Biochemist: This site mixes positively charged lysines and arginines with prolines, a methionine and aromatic rings. How does a small binder accommodate both charge and grease? The target is a carph-isopro domain-containing protein from Gluconobacter.

Target sequence: MANNAEEIVEILGGPSKAARLVGVKPPSIMGWRYRGRIPTKRIPQIIEAAKRLDPPVHLEPNDFFQLEDVR

Starting binder, 79 residues: NKLAEIISGGPMSRRQLDEFSLYLDELFDGMTEKEHQQVKIAYKEIAKENEGLDPSDPAVQQKIIVQQAKAIDRIRANN

The predicted pose of the binder on its target:
Amino acid sequence: MANNAEEIVEILGGPSKAARLVGVKPPSIMGWRYRGRIPTKRIPQIIEAAKRLDPPVHLEPNDFFQLEDVR
Amino acid sequence: NKLAEIISGGPMSRRQLDEFSLYLDELFDGMTEKEHQQVKIAYKEIAKENEGLDPSDPAVQQKIIVQQAKAIDRIRANN
């Protein structure tokens, strides 16, 4: 599942805000988008970061894993 | 040099791709904001060059990864 990276970044408020929420630099976020994959180790961190949005957003691990799990 | 290994290597597994992404996170912590801007510009150019290709295709992913690694390596060498 690499194809949800763009959606997740947008949910977090775009590359700059997502970088601040997760604690990485903006090129890290853009790299995930352009490579089409968010590292699995980041998923719990992103789920917690989404709760800090206003309004909070509920994400689940399944929101990150679709196509890669099938292959 | 991890970038050199990526540039000369073959297609990456999902785990190897994740390790590369995490390595870049650490690398970017040690780079300046100007270098981050240069990386962002390079990433946009690479995305445009690969427009229309399937980003879930491992061969396309590898092509993009190699292009990104080369761009970052060049940016670091120039600073």

Structural biologist: Mainly through its second and third helices, helped by the fourth. All structures and binding outcomes here are computed, not measured in an assay. Each step mutates the baseline, the best design so far.

Biochemist: Would D18F/I65M be a step backward?

Structural biologist: Yes, predicted binding worsens greatly, and no reliable complex emerges. Binder Asp18, in helix 2, forms a salt bridge with target Arg37 and hydrogen-bonds to Thr40. Phenylalanine can do neither, a plausible cause, though Ile65, against target Arg35, changes too.

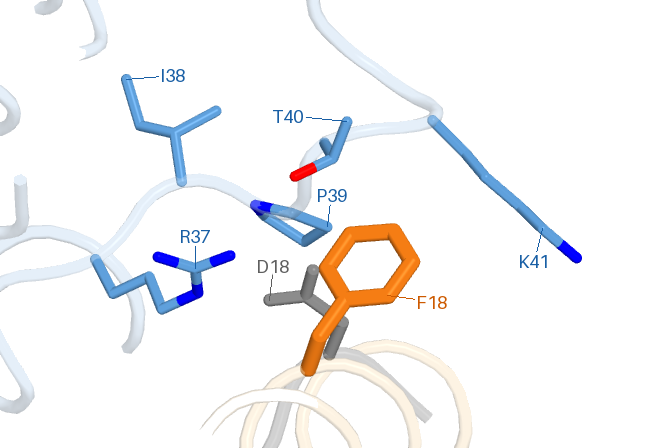
D18F overlaid on the earlier pose near target Arg37 and Thr40, with old side chains gray, new ones orange and target residues blue. The close-ups each come from a single predicted structure, whose polar contacts are dashed; a bond that most other predictions lack is treated as absent in the text.

Biochemist: Any binding benefit from P55T/S56N?

Structural biologist: Yes, a predicted benefit. Neither loop position had a steady contact. Now Asn56 hydrogen-bonds to target Gln66, perhaps through its longer reach, while Thr55 grazes target Tyr34, Arg35 and Gly36. Binder Asp25 also gains a hydrogen bond to target Trp32. The pair becomes the baseline.

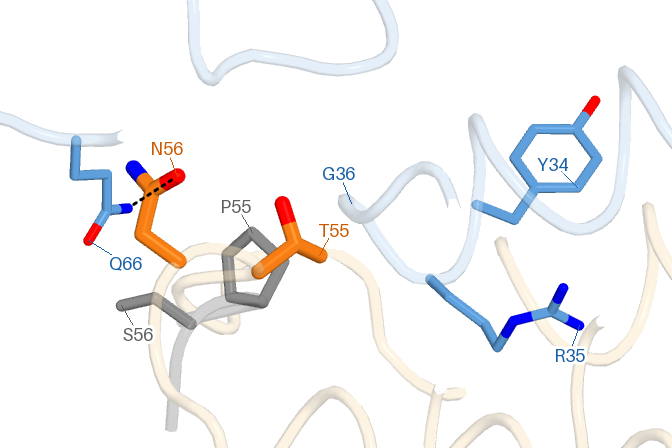
P55T/S56N with target Tyr34, Arg35, Gly36 and Gln66.

Biochemist: With Q61R/Q68E, is the complex more or less stable?

Structural biologist: Less stable, as modelled. In helix 4, Glu68 trades a hydrogen bond to target Arg35 for a salt bridge. Position 61 leaves target Arg37 for the Arg35 backbone. Adding a cation beside these arginines may outweigh the new ion pair.

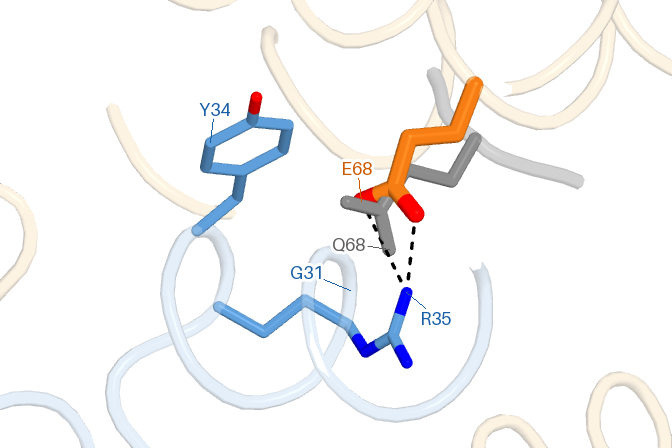
Q68E with target Tyr34 and Arg35.

Biochemist: Is L22K/H36D an improvement or a regression?

Structural biologist: A large predicted regression, with no dependable pose. Binder Leu22 nestles against target Pro39, Lys41 and Arg42, where lysine would probably be repelled. Asp36 also removes the binder's ring from target Lys25 and Pro27.

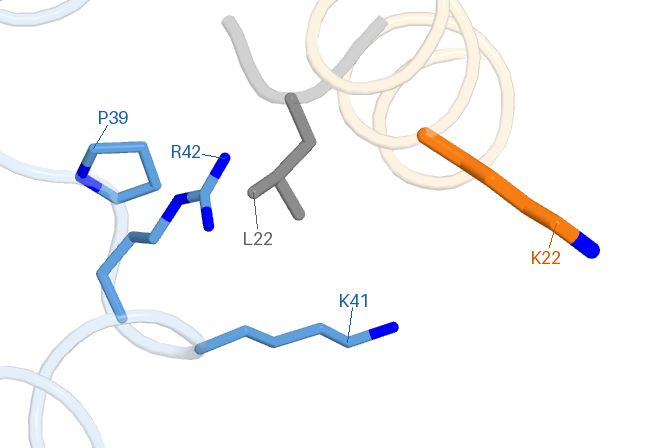
L22K overlaid on the earlier pose by target Pro39, Lys41 and Arg42.

Biochemist: Would H36Y/I65L strengthen the grip?

Structural biologist: No, the predicted grip weakens sharply. Tyr36, in helix 3, keeps target Lys25 and Pro27 and adds Pro26, while Leu65 still meets target Arg35. Binder Lys44 loses target Tyr34, but the contacts hardly explain such a drop.

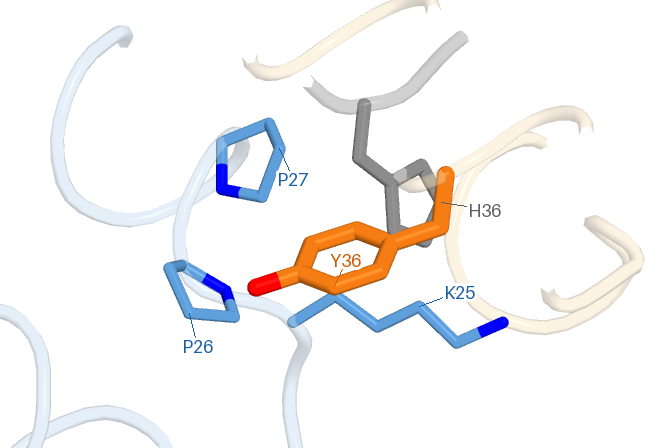
H36Y with target Lys25, Pro26 and Pro27.

Biochemist: Characterise the outcome of R14A/D25H.

Structural biologist: Severely impaired binding is predicted, without a credible pose. Binder Asp25 hydrogen-bonds to target Ser28 and Trp32 and pairs with Arg42, a network that bulkier, uncharged histidine is unlikely to reproduce. Ala14 removes a like charge near target Arg37, but probably the packing there too.

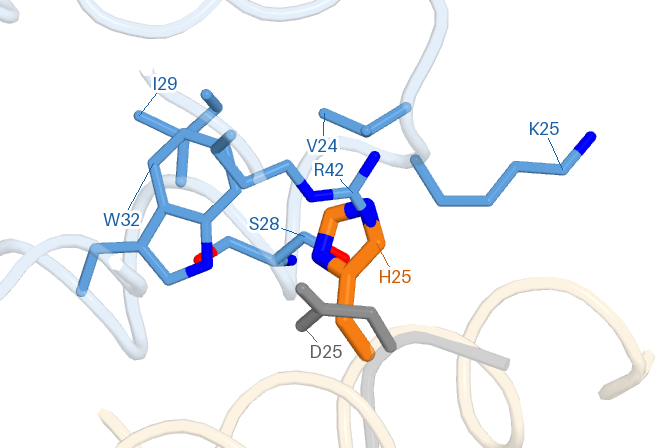
D25H overlaid on the earlier pose near target Ser28, Trp32 and Arg42.

Biochemist: Would D18W/D25E set the binder back?

Structural biologist: Yes, far back in the prediction, with no trustworthy placement. Tryptophan cannot supply the binder's salt bridge to target Arg37. Glu25 keeps its charge, but an extra methylene may misalign it with target Ser28 and Trp32.

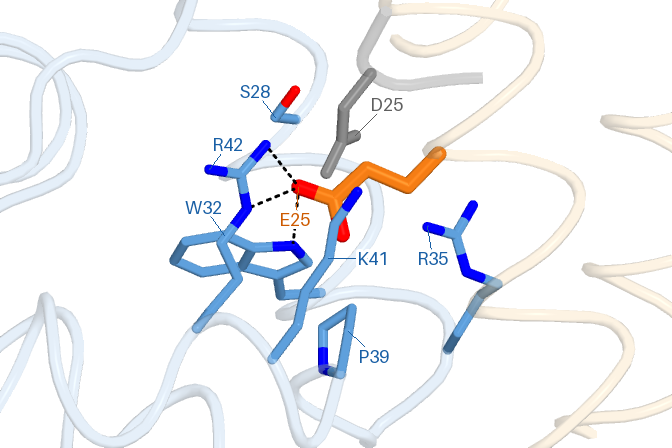
D25E with target Ser28, Trp32 and Arg42.

Biochemist: Anything to gain from F28K/I64V?

Structural biologist: Nothing. It's a major predicted liability, leaving the pose uncertain. Binder Phe28 covers target Lys25, Pro27 and Ser28. Aromatic faces suit proline rings, whereas lysine brings like charge toward Lys25. Val64 also shortens a side chain resting on target Tyr34 and Arg35.

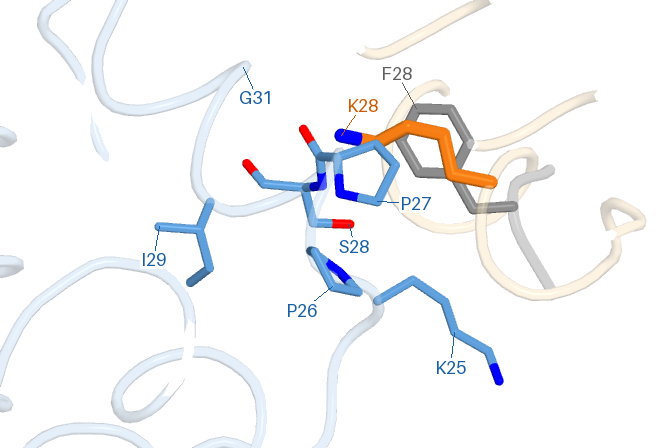
F28K overlaid on the earlier pose by target Lys25, Pro27 and Ser28.

Biochemist: Does L24H/K40Q make the complex more or less stable?

Structural biologist: Less stable, by prediction. Position 24 only brushes target Arg35 either way. Gln40 keeps target Met30 and adds Pro26 and Pro27, while binder Leu17 loses target Arg37. The contacts offer no clear cause.

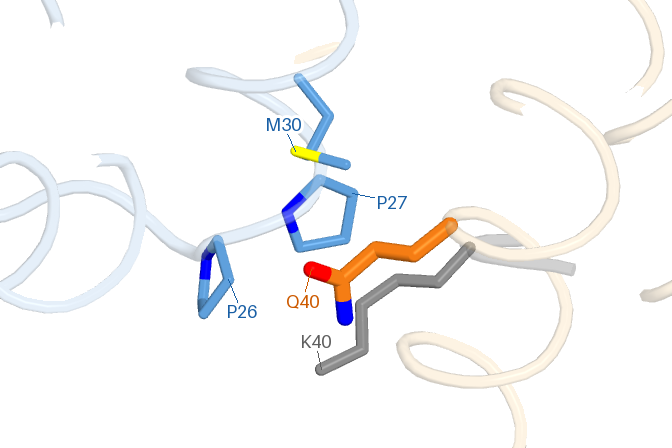
K40Q with target Pro26, Pro27 and Met30.

Biochemist: Is R14L/D29E an improvement or a regression?

Structural biologist: A predicted improvement. Leu14 still packs against target Arg37, presumably without arginine's repulsion. Glu29 settles against target Lys25, which the shorter aspartate only grazed. Either could be responsible, and both join the baseline.

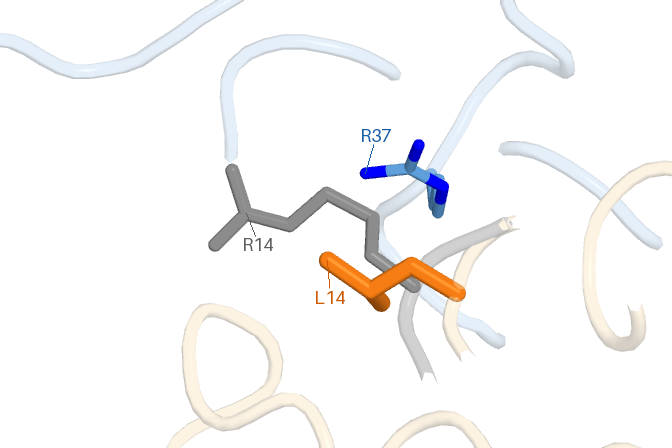
R14L with target Arg37.

Biochemist: Would D25E/N56S tighten the hold?

Structural biologist: No, the modelled hold loosens. Glu25 retains the salt bridge to target Arg42 but loses the hydrogen bonds to Ser28 and Trp32, suggesting that length matters alongside charge. Reverting to Ser56 also forfeits the bond to target Gln66.

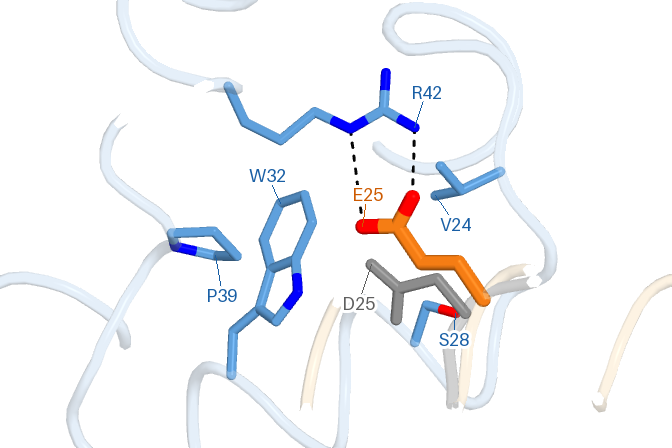
D25E with target Val24, Ser28, Trp32 and Arg42.

Biochemist: How would you characterise L14Q/Q68D?

Structural biologist: Greatly impaired predicted binding. Gln14 hydrogen-bonds to target Arg37, and Asp68 bonds to target Tyr34 and pairs with Arg35. Yet packing on target Pro39, Trp32 and Tyr34 is lost elsewhere. New polar bonds may not repay the cost of shedding water.

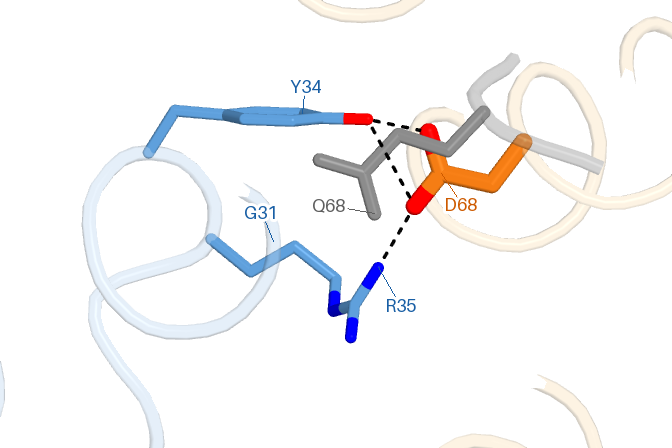
Q68D with target Tyr34 and Arg35.

Biochemist: Would D18P/F28S be a step backward?

Structural biologist: Yes, a big one in the model, which finds no convincing pose. Pro18 removes the carboxylate serving target Arg37 and Thr40 and may distort helix 2. Ser28 strips the binder's aromatic cover from target Pro27.

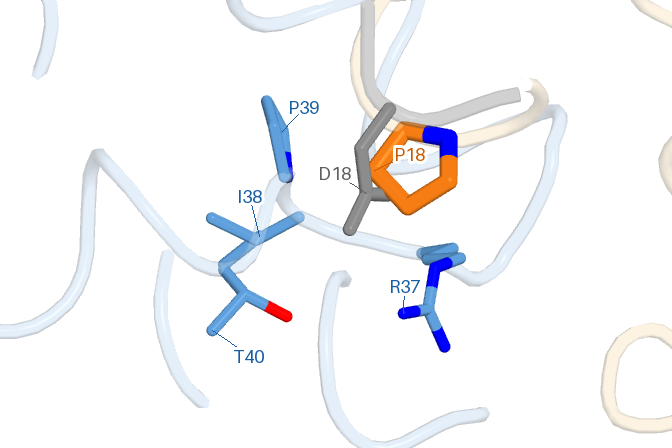
D18P overlaid on the earlier pose near target Arg37 and Thr40.

Biochemist: Any benefit from L22M/K40Y?

Structural biologist: None. It's a heavy predicted liability. Met22 keeps leucine's target partners, while Tyr40 keeps target Met30 but loses Pro27. Binder Asp25 loses its bond to target Ser28, despite gaining a salt bridge to Arg35. The interface may be shifting, but the cause is unclear.

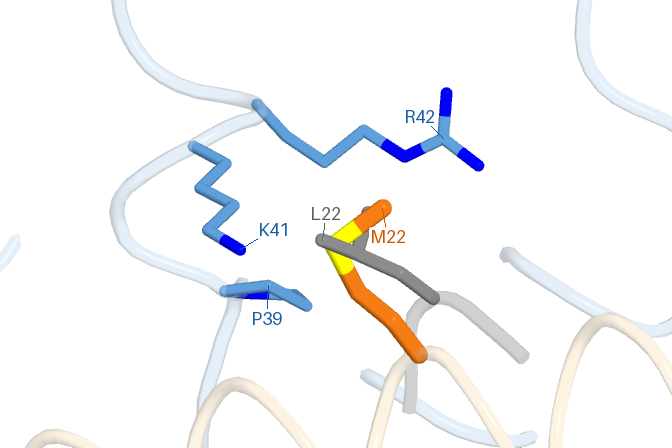
L22M with target Pro39, Lys41 and Arg42.

Biochemist: With L14D/D18Y, is the complex more or less stable?

Structural biologist: Much less stable computationally, with no reliable pose. Asp14 replaces the leucine on target Arg37, and Tyr18 removes the established salt bridge. An acid one helical turn away apparently cannot compensate.

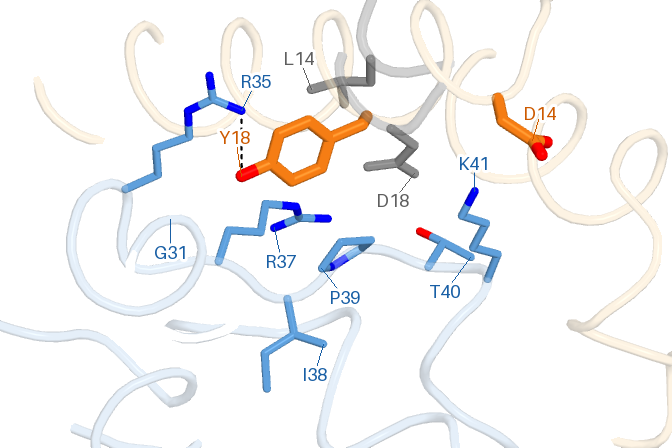
L14D/D18Y with target Arg37, Pro39 and Thr40.

Biochemist: Is Q61E/I64E an improvement or a regression?

Structural biologist: A predicted regression. Binder Gln61 bonds to the target's Gly36 backbone and packs on Arg37, whereas Glu61 holds no steady contact. Glu64 gives up isoleucine's packing on target Tyr34 and Arg35. Opposite charge alone seems insufficient here.

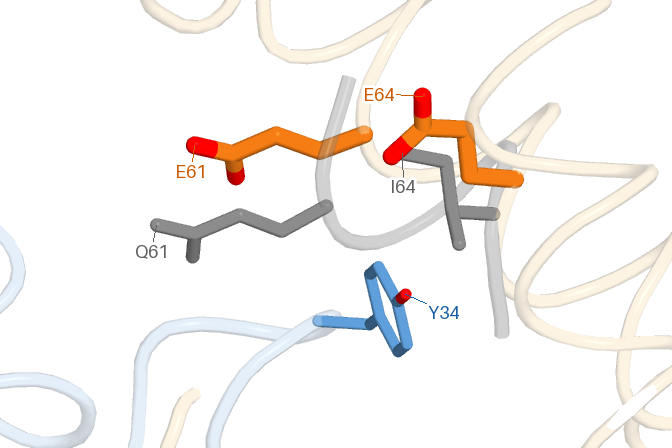
Q61E/I64E near target Tyr34, with the old binder overlaid on the new pose.

Biochemist: Would K44R/Q61G strengthen the grip?

Structural biologist: No, predicted binding stays roughly level, so the baseline stands. Arg44 keeps target Met30 but loses Tyr34, and Gly61 merely grazes target Arg35. Gln61's contacts therefore look dispensable, which points suspicion in the previous step toward losing Ile64 or adding acids.

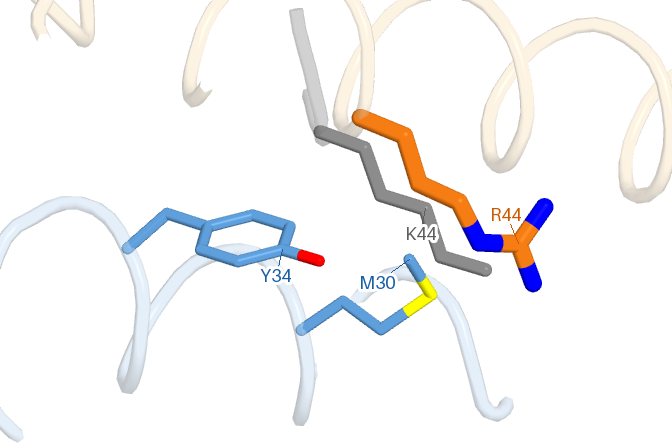
K44R with target Met30 and Tyr34.

Biochemist: And the outcome of H36Q/I65L?

Structural biologist: Essentially unchanged predicted binding, and neither mutation is kept. Gln36 preserves packing on target Lys25 and Pro27, as Leu65 does on target Arg35. With leucine tolerated here, tyrosine is the likelier culprit in H36Y/I65L, although the baseline differs.

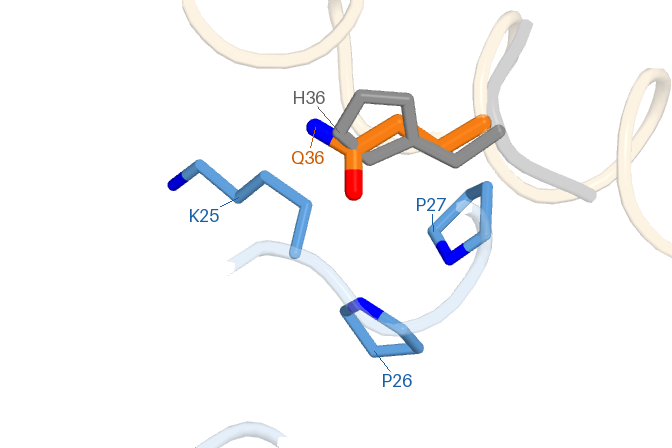
H36Q with target Lys25, Pro26 and Pro27.

Biochemist: Which design comes out best?

Structural biologist: The one carrying R14L/D29E/P55T/S56N, predicted to bind better than the start, with a confidently modelled interface.

Final sequence: NKLAEIISGGPMSLRQLDEFSLYLDELFEGMTEKEHQQVKIAYKEIAKENEGLDTNDPAVQQKIIVQQAKAIDRIRANN

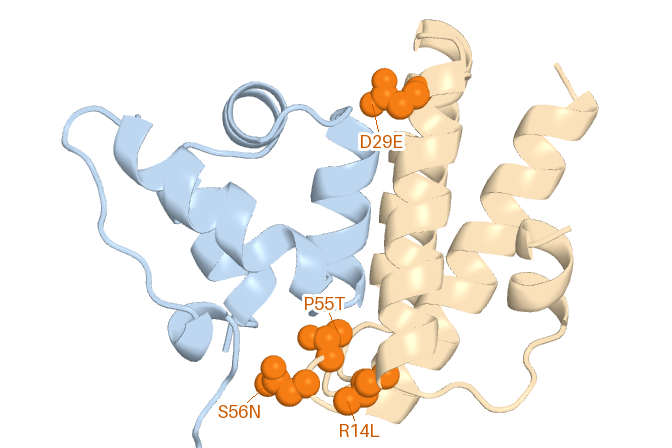
The final complex, target pale blue and binder pale orange, with side chains that differ from the start as orange spheres.

Biochemist: So what does this target want?

Structural biologist: The predictions favor short, precisely placed acids on helix 2: Asp18 for target Arg37 and Thr40, and Asp25 for target Ser28, Trp32 and Arg42. Around them they favor nonpolar packing, with Leu22 on target Pro39, Phe28 on target Pro27 and Ile64 on target Tyr34. Binder Tyr43 and Lys40 cover the patch around target Met30, and neutral Gln68 bonds to target Arg35. At the edges they favor Leu14 with Glu29, and Thr55 with Asn56, while positions 44, 61 and 65 allow some variation.

They disfavor replacing either key aspartate, introducing cations beside the target's basic residues, tyrosine at binder position 36 or 40, and acids at 64 or 68. Because the mutations come in pairs, each single-position preference remains an inference.